Mutating an antibody Fv against a bacterial winged helix-turn-helix regulator

The target, a transcriptional regulator or one domain of it: MTDVVSGACRALAHPVRRALLRSMSAGECDVGHLCTGAALDQPTVSKHLAALRRAGLVQVRVDGPRRCYSLAHPETLRPLLALLEELANRDDAAER

The starting Fv: VH: EVKLVESEGGLVQPGSSMKFSCTASGFTIKNKGMAWVRQVPGKGLEWVANINGELPTTDYLDSLKSRFIISRDNAKNILYLQMSSLKSEDTATYYCARTALFRGMDYWGQGTTLTVSS VL: DIVMTQSQKFMSTSVGDRVSVTCKASQNIDDFLAWYQQKPGQSPKALIYSATKRYSGVPDRFTGSGSGTDFTLTINNVQSEDLAYFCQQNYRRIWTFGGGTKLEIK

Predicted starting complex, target first:
């Protein structure tokens, strides 16, 4: 039995993976830019991208030597990422 | 209320370095997206850099990424822009802004002016 | 990079008029477009996000429309100040702005 929701939640629990999803949320992003943006080496970023891909959260398009990542289901994931940002921002509301 | 206040601008010579700060109040910057945007007098707006999330992650305009560094001090609630090897083209009003995922920039500071001239 | 074009740099209008400011993206950006207003000597203020959605506190005389590559900000009941309007895409990680459209009030 495949538990897609649990797999997605486990993938989303890691802050690096959330950061990578945020970085590609507005369009495709190649691995080089993901590494630079997160200040992480390529083997580390590649491991997280593989976990996100196994969880069905990202897709890859090969363009010659480049691998470009994007959200697998942007119409679903973009609202979800926005809600996660709102959840994180509740600390800001409490400071009011 | 949300408020963003940039540090004082200045006149510097080409090749110099300068660091702007932006003090945020009314919200905590640690989990927010933040950005710098600049505007040359009489011209349009140019996005400079973002810093996002708790890690954080950063992104830069490609032409600036070798000379500009965006950073933040979460404890002090301050955003920074470190600029090096300044050129006359960098003369502009610099705005700090808060960003939200899929929304762009919802709050802007009042701006601070950098002049790079001999 | 995605080029954002506001083909009209200046538009003449009168107080109370309805005007449409246009913005064209060089490629599909879905609805990842924002509109900003800038008064002389002031910083930009956010008006519209996601092409059509107003920020809290923005009057309903501002209406955003369009998707893909062609976007419009419609301003009903134009007010008496010289104002500039800028579009901005946040579809790609490199954000870009249109060149701006200034309303000239006659």
């Amino acid at each position: 039995m495949t538990d897609v929701v649990s797999g997605a939640c486990r993938a989303l629990a890691h802050p690096v993976r959330r950061a990578l999803l945020r970085s590609m949320s507005a369009g495709e992003c190649d691995v080089g830019h993901l590494c630079t943006g997160a200040a992480l080496d390529q083997p580390t970023v590649s491991k997280h991208l593989a976990a996100l891909r196994r969880a069905g959260l990202v897709q890859v398009r090969v363009d010659g030597p480049r691998r470009c990542y994007s959200l697998a289901h942007p119409e679903t994931l973009r609202p979800l990422l926005a809600l996660l940002e709102e959840l994180a921002n509740r600390d800001d509301a409490a400071e009011r | 209320e949300v408020k963003l206040v940039e540090s004082e601008g200045g006149l510097v010579q080409p090749g110099s370095s300068m660091k702007f700060s932006c003090t945020a109040s009314g919200f905590t910057i640690k989990n927010k997206g933040m950005a710098w945007v600049r505007q040359v007098p009489g011209k349009g707006l140019e996005w400079v850099a973002n810093i996002n999330g708790e890690l954080p992650t950063t992104d830069y305009l490609d032409s600036l990424k070798s000379r500009f560094i965006i950073s933040r001090d979460n404890a002090k609630n301050i955003l920074y822009l470190q600029m090096s090897s300044l050129k006359s083209e960098d003369t502009a009003t610099y705005y700090c802004a808060r960003t939200a995922l899929f929304r762009g920039m919802d709050y802007w500071g009042q701006g601070t002016t950098l002049t790079v001239s001999s | 990079d995605i080029v954002m074009t506001q083909s009209q740099k200046f538009m003449s209008t009168s107080v109370g008029d309805r005007v449409s400011v246009t913005c064209k993206a060089s490629q599909n950006i879905d609805d990842f477009l924002a509109w900003y207003q800038q008064k002389p000597g002031q910083s930009p203020k956010a008006l519209i996000y996601s092409a059509t959605k107003r920020y809290s506190g923005v009057p309903d005389r501002f209406t955003g429309s369009g998707s893909g590559t062609d976007f419009t900000l419609t301003i009903n009941n134009v007010q008496s100040e010289d104002l500039a309007y800028f579009c901005q895409q946040n579809y790609r990680r490199i954000w870009t702005f249109g060149g701006g459209t200034k309303l000239e009030i006659k």

The site was a mostly helical surface spanning Pro15 to Leu40 and Arg78 to Asp92, with both charged and nonpolar side chains. Antibody residues are marked VH or VL and numbered sequentially along each chain; unmarked residues are the target's. All structures and binding effects here came from computation, with no measurement behind them. The starting Fv, which could not be placed reliably on the target, served as the first lead.

Round 1 changed VH glutamate 54 to tyrosine, VH threonine 57 to serine and VL arginine 92 to aspartate, none with known contacts. Predicted affinity fell, and the lead was unchanged. The variant had no dependable pose either, so contacts offered no explanation.

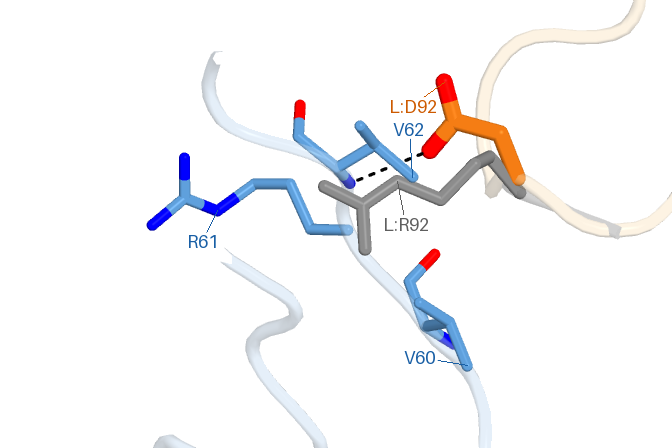
VL arginine 92 to aspartate near Val60, Arg61 and Val62, with the old binder laid onto the new pose, the old side chain gray, the new one orange and target residues blue. Each close-up shows one of several predicted models, with close polar atoms joined by dashes; the text follows the consensus of the predictions, so the two can differ.

Round 2 changed VH glycine 26 to lysine in CDR-H1, again without known contacts. This was expected to hurt and was dropped. The pose remained uncertain, as did the cause.

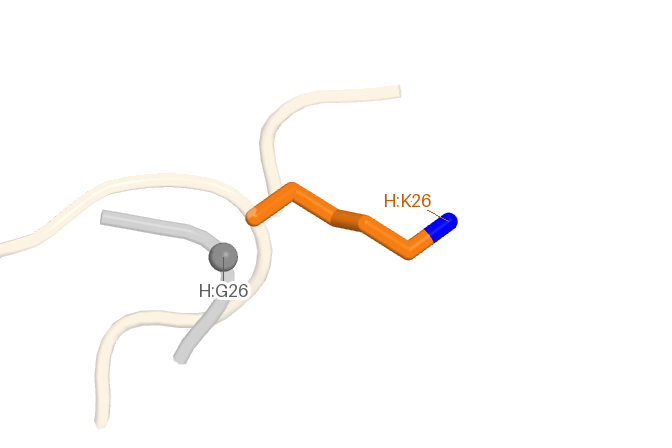
VH glycine 26 to lysine, with no target residue close enough to draw.

Round 3 changed VH leucine 55 to tryptophan in CDR-H2, where no partner could yet be assigned. The mutation was predicted to be beneficial, and the variant became the current lead. A credible pose emerged, with VH Trp55 against Pro15, Val16, Ala19 and Leu40. Its backbone hydrogen-bonded to Arg22 and its side chain to the backbone of Ala38. The indole probably anchored the loop by covering a nonpolar patch while donating a hydrogen bond that leucine cannot.

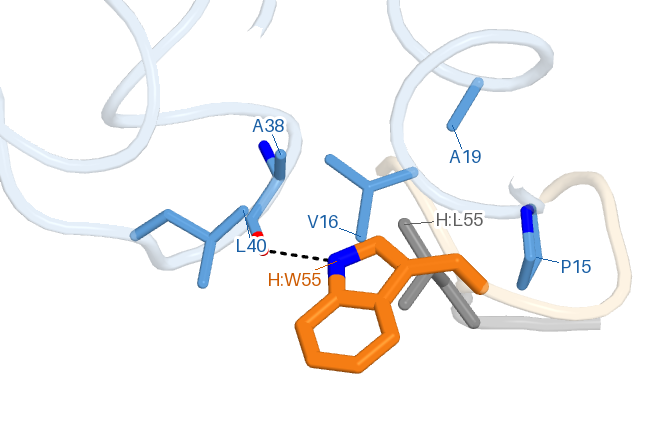
VH leucine 55 to tryptophan among Pro15, Val16, Ala19, Ala38 and Leu40.

Round 4 changed VH aspartate 59 to serine, VH phenylalanine 102 to isoleucine, VL tyrosine 91 to leucine and VL arginine 92 to lysine. VH Asp59 had hydrogen-bonded to His33, and VH Phe102 had rested on Ser25 and Arg78. VL Tyr91 had grazed Ala26 and Arg78, and VL Arg92 the stretch from Ala26 to Glu28. Predicted affinity fell sharply, so the current lead stood. The pose became unreliable again. Losing two aromatic rings may have mattered, but the four effects could not be separated.

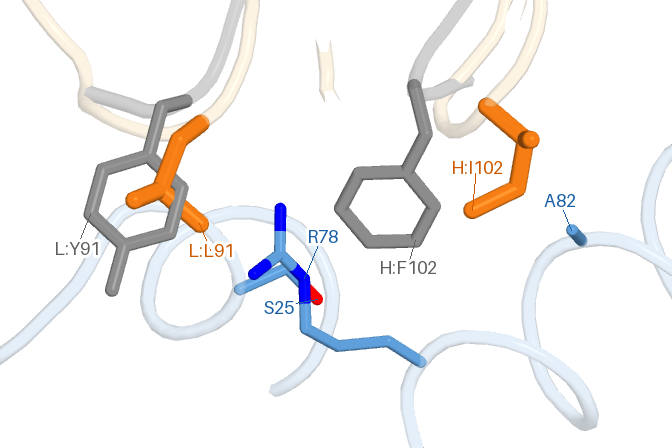
VH phenylalanine 102 to isoleucine and VL tyrosine 91 to leucine near Ser25, Arg78 and Ala82.

Round 5 changed VH phenylalanine 27 to histidine, VH alanine 100 to serine, VH leucine 101 to phenylalanine and VL phenylalanine 32 to tryptophan. VH Phe27, VH Ala100 and VL Phe32 had only brushed Asp92, Glu85 and Arg78, respectively. VH Leu101 had lain against Leu81, its backbone hydrogen-bonded to Glu85. Predicted affinity rose greatly, and all four were carried forward.

In a shifted pose, VH Ser100 hydrogen-bonded to Glu85, while VH Phe101 kept the backbone bond and leaned on Arg22. VL Trp32 covered Ser25, Ala26 and Arg78, and VH His27 stayed peripheral. Aromatic faces suit arginine's flat, charged end, and a hydroxyl suits a carboxylate, so several changes plausibly contributed.

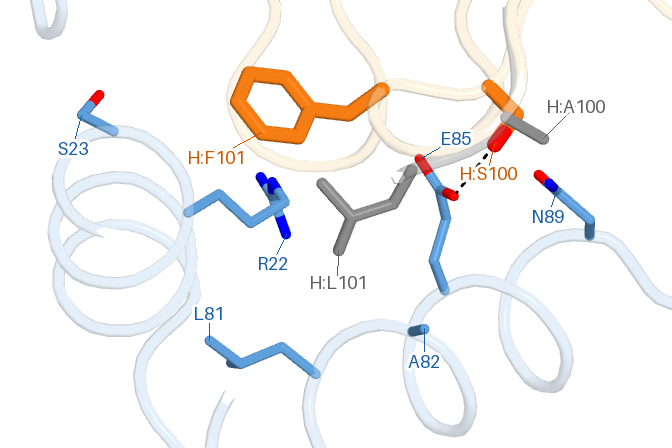
VH leucine 101 to phenylalanine and VH alanine 100 to serine near Arg22, Leu81 and Glu85.

Round 6 changed VH lysine 32 to arginine, VH glutamate 54 to aspartate, VH serine 100 to proline and VL arginine 92 to leucine. VH Lys32 had touched Asn89 and paired with Asp92, while VH Glu54 had touched Ala88 and paired with Arg18. VH Ser100 had hydrogen-bonded to Glu85, and VL Arg92 to the Glu28 backbone. The set was predicted to be deleterious and was discarded. Both salt bridges survived a pose shift, but both hydrogen bonds vanished, and VH Phe102 left Arg22 and Leu81. Those losses were likelier causes than the swaps that preserved charge.

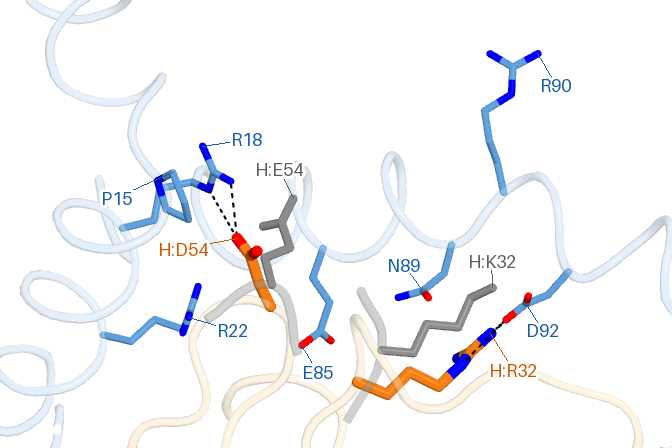
VH lysine 32 to arginine and VH glutamate 54 to aspartate near Arg18, Asn89 and Asp92.

Round 7 changed VH serine 100 to isoleucine, VH phenylalanine 101 to tyrosine and VL tyrosine 91 to phenylalanine. The VH pair had held Glu85 and Arg22, and VL Tyr91 had contacted Ala26 and hydrogen-bonded to its backbone. Together these were expected to hurt considerably, and none was kept. As the pose moved, VH Ile100 met Glu85 and Asn89, VH Tyr101 added Leu81, and VL Phe91 settled on Arg78. The new packing apparently could not repay two lost hydroxyl bonds and a broken salt bridge between VL Asp31 and Arg78.

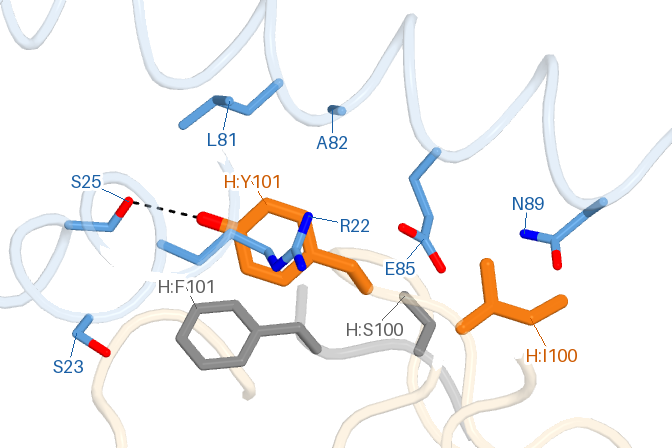
VH phenylalanine 101 to tyrosine and VH serine 100 to isoleucine near Arg22, Leu81, Glu85 and Asn89.

Round 8 changed VH threonine 57 to alanine. The threonine had touched Ala38 and hydrogen-bonded to the Gly37 backbone. Predicted affinity fell, leaving the current lead in place. VH Ala57 still reached Ala38, but VH Glu54 lost touch with Ala88. Removing the hydroxyl, and with it the bond to Gly37, was the simplest explanation.

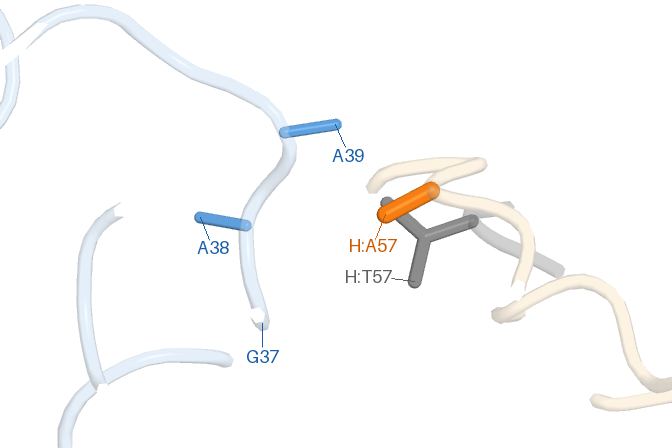
VH threonine 57 to alanine beside Gly37, Ala38 and Ala39.

Round 9 changed VH tryptophan 55 to glutamate, VH phenylalanine 102 to methionine and VL arginine 93 to proline. VH Trp55 had covered Val16, Ala19, Ala38 and Leu40; VH Phe102 had met Arg22, Leu81, Ala82 and Glu85; and VL Arg93 had touched Gly37. The combination was predicted to be strongly deleterious and was rejected. No trustworthy pose remained. A carboxylate would fit the nonpolar patch poorly, although any of the three could have contributed.

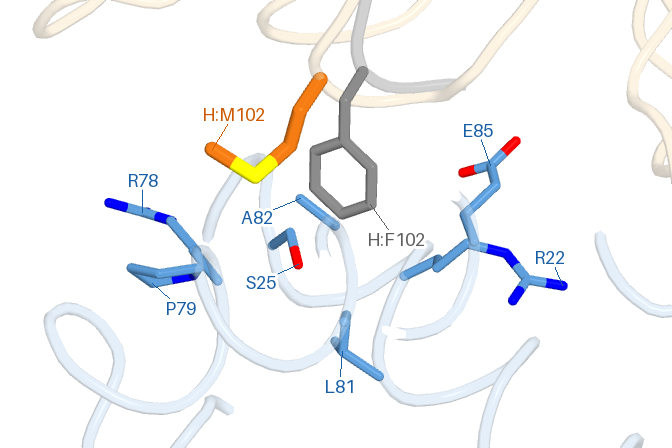
VH phenylalanine 102 to methionine near Arg22, Arg78, Leu81, Ala82 and Glu85.

Round 10 changed only VH phenylalanine 102 to proline, at the CDR-H3 position bridging Arg22, Leu81, Ala82 and Glu85. Predicted affinity fell steeply, and the phenylalanine stayed. Proline reached only Ala82, the pose shifted, and VH Ser100 lost its bond to Glu85. The aromatic ring probably filled space between the two helices, and proline may also have distorted the loop.

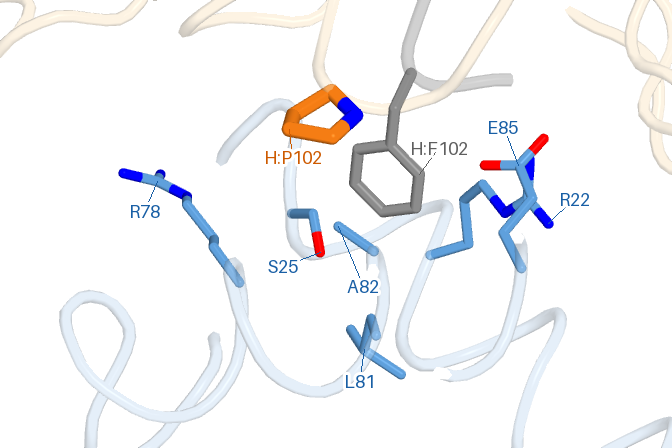
VH phenylalanine 102 to proline among Arg22, Leu81, Ala82 and Glu85.

Round 11 changed VH glycine 26 to serine, VH phenylalanine 101 to leucine and VL arginine 92 to tryptophan. These had respectively skimmed Asp91, engaged Arg22 and Glu85, and bonded to the Glu28 backbone. The trio was expected to hurt badly and was set aside. In the altered pose, VH Ser26 had no stable partner, VH Leu101 touched Arg22, Leu81 and Ala82, and VL Trp92 lay on Ala26. Hydrogen bonds to Glu28 and from VH Ser100 to Glu85 disappeared, suggesting again that packing was a poor substitute for them.

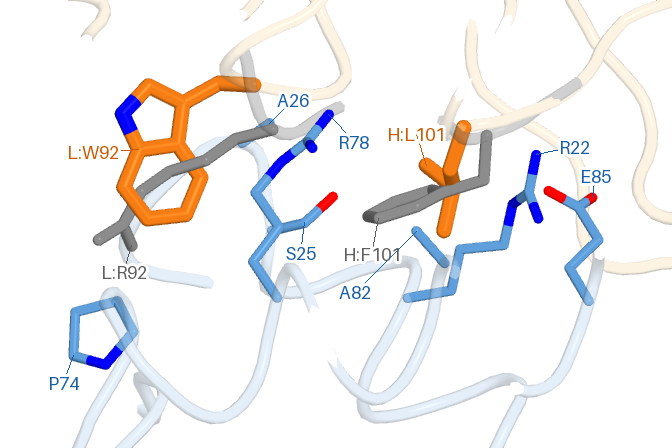
VH phenylalanine 101 to leucine and VL arginine 92 to tryptophan near Arg22, Ala26 and Glu85, with the old binder laid onto the new pose.

Round 12 changed VH threonine 28 to arginine, VH asparagine 52 to aspartate and VL aspartate 31 to glutamate. VH Thr28 had touched Asp92, VH Asn52 had lacked a stable partner, and VL Asp31 had paired with Arg78. The set was expected to help, and all three entered the current lead. VH Asp52 formed a salt bridge with Arg22, while the other two made no lasting contact. The pose shifted, trading the VH Thr57 hydrogen bond to Gly37 for a backbone bond from VH Thr58. The new charge pair was a plausible source of the gain, but was never tested alone.

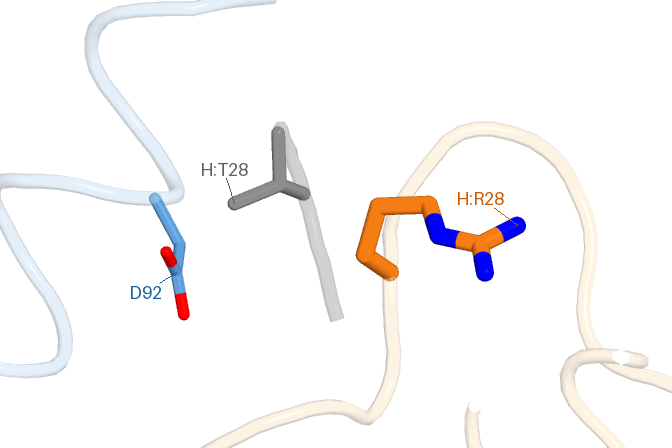
VH threonine 28 to arginine near Asp92.

Round 13 changed VH tryptophan 55 to isoleucine. The indole had spanned Val16, Ala19, Ala38 and Leu40 and bonded to the Ala38 backbone. This was predicted to be deleterious, so tryptophan remained. Isoleucine touched Pro15, Val16 and Ala19 but missed Leu40 and the hydrogen bond. As with the original leucine, nonpolar character alone seemed insufficient.

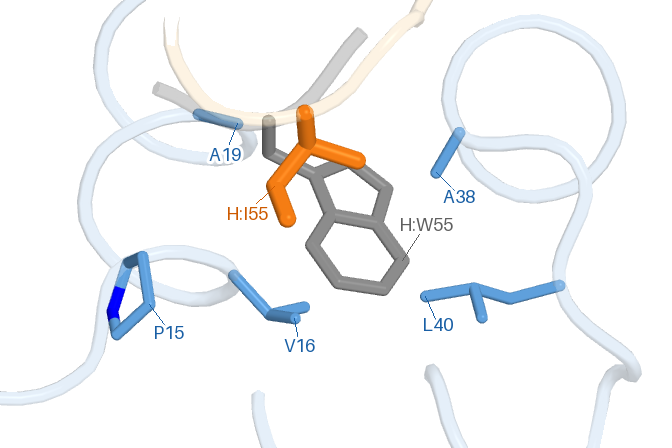
VH tryptophan 55 to isoleucine among Pro15, Val16, Ala19, Ala38 and Leu40.

Round 14 changed VH asparagine 31 to histidine, VH threonine 57 to tyrosine, VL arginine 92 to phenylalanine and VL arginine 93 to glutamine. The VH pair had grazed Asn89 and rested on Gly37, respectively. VL Arg92 had bonded to the Ser25 backbone and touched Gly27, close to the like-charged Arg78. VL Arg93 had touched His33 and shared a backbone bond with Ala26. Predicted affinity fell a long way, and the current lead held.

VH His31 found no partner, VH Tyr57 spread over Ser23, Leu34, Gly37 and Ala38, and both new VL residues met Ala26. Losing the Ser25 bond may have cost something, but the contacts did not explain so large a drop.

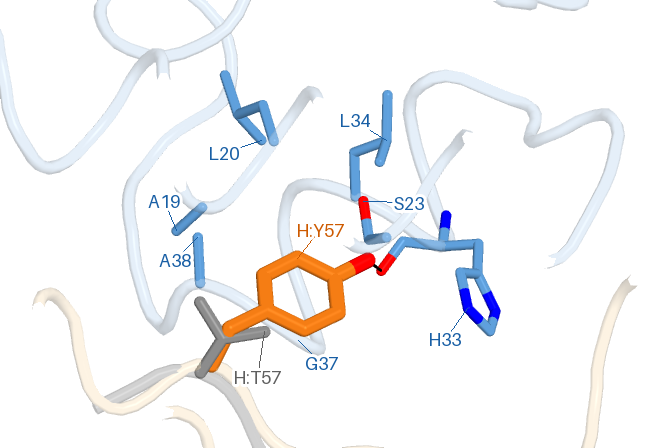
VH threonine 57 to tyrosine near Ser23, Leu34, Gly37 and Ala38.

Round 15 changed VH lysine 32 to threonine, VH phenylalanine 101 to aspartate, VL tyrosine 91 to aspartate and VL arginine 92 to phenylalanine. In order, these had engaged Asn89 and Asp92; Arg22, Ala26 and Glu85; Arg78; and Ser25 and Gly27. The set was predicted to be highly deleterious and went no further. The Fv could no longer be placed reliably. The Asp92 charge partner and two aromatic contacts were removed at once, and VH Asp101 may have been repelled by Glu85.

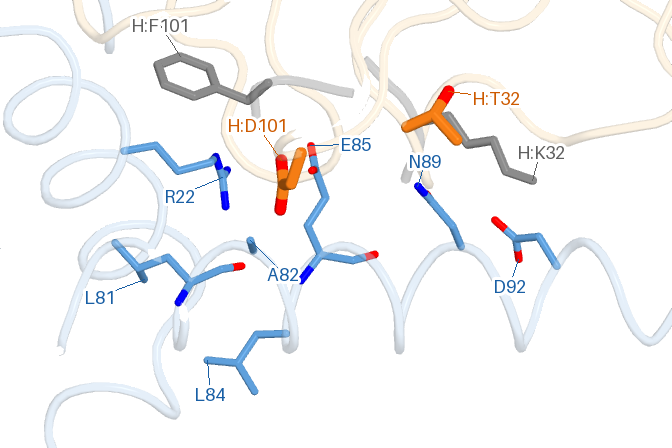
VH phenylalanine 101 to aspartate and VH lysine 32 to threonine near Arg22, Glu85 and Asp92, with the variant laid onto the earlier design's pose.

Round 16 changed VH glycine 26 to lysine, VH tryptophan 55 to isoleucine and VL tyrosine 91 to leucine. VH Gly26 had no stable contact, VH Trp55 had covered its nonpolar patch, and VL Tyr91 had held Arg78 by packing and a backbone bond. Predicted affinity fell heavily, and the variant was dropped. VH Lys26 found no partner, and the other two kept packing but lost their hydrogen bonds. The pose shifted, and VH Arg98 replaced VH Lys32 as partner to Asp92. The drop exceeded that of round 13, so the two additional mutations probably added to the cost.

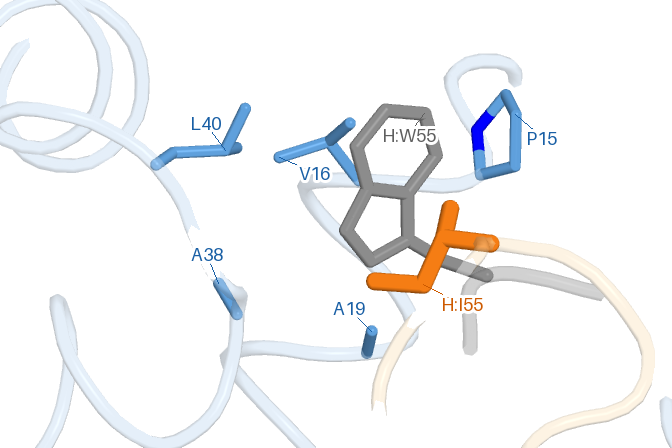
VH tryptophan 55 to isoleucine near Pro15, Val16, Ala19, Ala38 and Leu40.

The best design was the round 12 lead, which retained the mutations of rounds 3 and 5. It had a confidently modelled interface and far higher predicted affinity than the start.

Its sequence: VH: EVKLVESEGGLVQPGSSMKFSCTASGHRIKNKGMAWVRQVPGKGLEWVANIDGEWPTTDYLDSLKSRFIISRDNAKNILYLQMSSLKSEDTATYYCARTSFFRGMDYWGQGTTLTVSS VL: DIVMTQSQKFMSTSVGDRVSVTCKASQNIDEWLAWYQQKPGQSPKALIYSATKRYSGVPDRFTGSGSGTDFTLTINNVQSEDLAYFCQQNYRRIWTFGGGTKLEIK

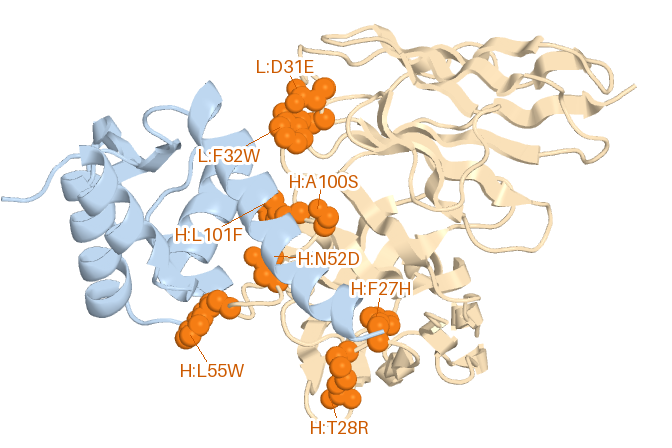
The final complex, with the target pale blue, the binder pale orange and side chains that differ from the start as orange spheres.

The predictions favored two aromatic anchors, each supported by single mutations: VH Trp55 over Val16, Ala19, Ala38 and Leu40, and VH Phe102 between Arg22 and the helix bearing Arg78 to Glu85. Evidence from combined mutations also favored rings at VH 101 against Arg22, and at VL 32 and VL 91 against Arg78.

Around these, the preferred design placed acids at VH 52 and VH 54 facing Arg22 and Arg18, and bases at VH 32 and VH 103 facing Asp92 and Glu86, though none was tested alone. It used small hydroxyl residues at VH 100 beside Glu85 and VH 57 beside Gly37. VL Arg92 and VL Arg93 bonded to the backbone at Ser25 and Ala26; every variant replacing either was predicted to be worse, always in company with other mutations. The predictions argued against shrinking the anchors, putting charge on the nonpolar patch, introducing proline into CDR-H3, or trading hydrogen bonds for extra nonpolar bulk.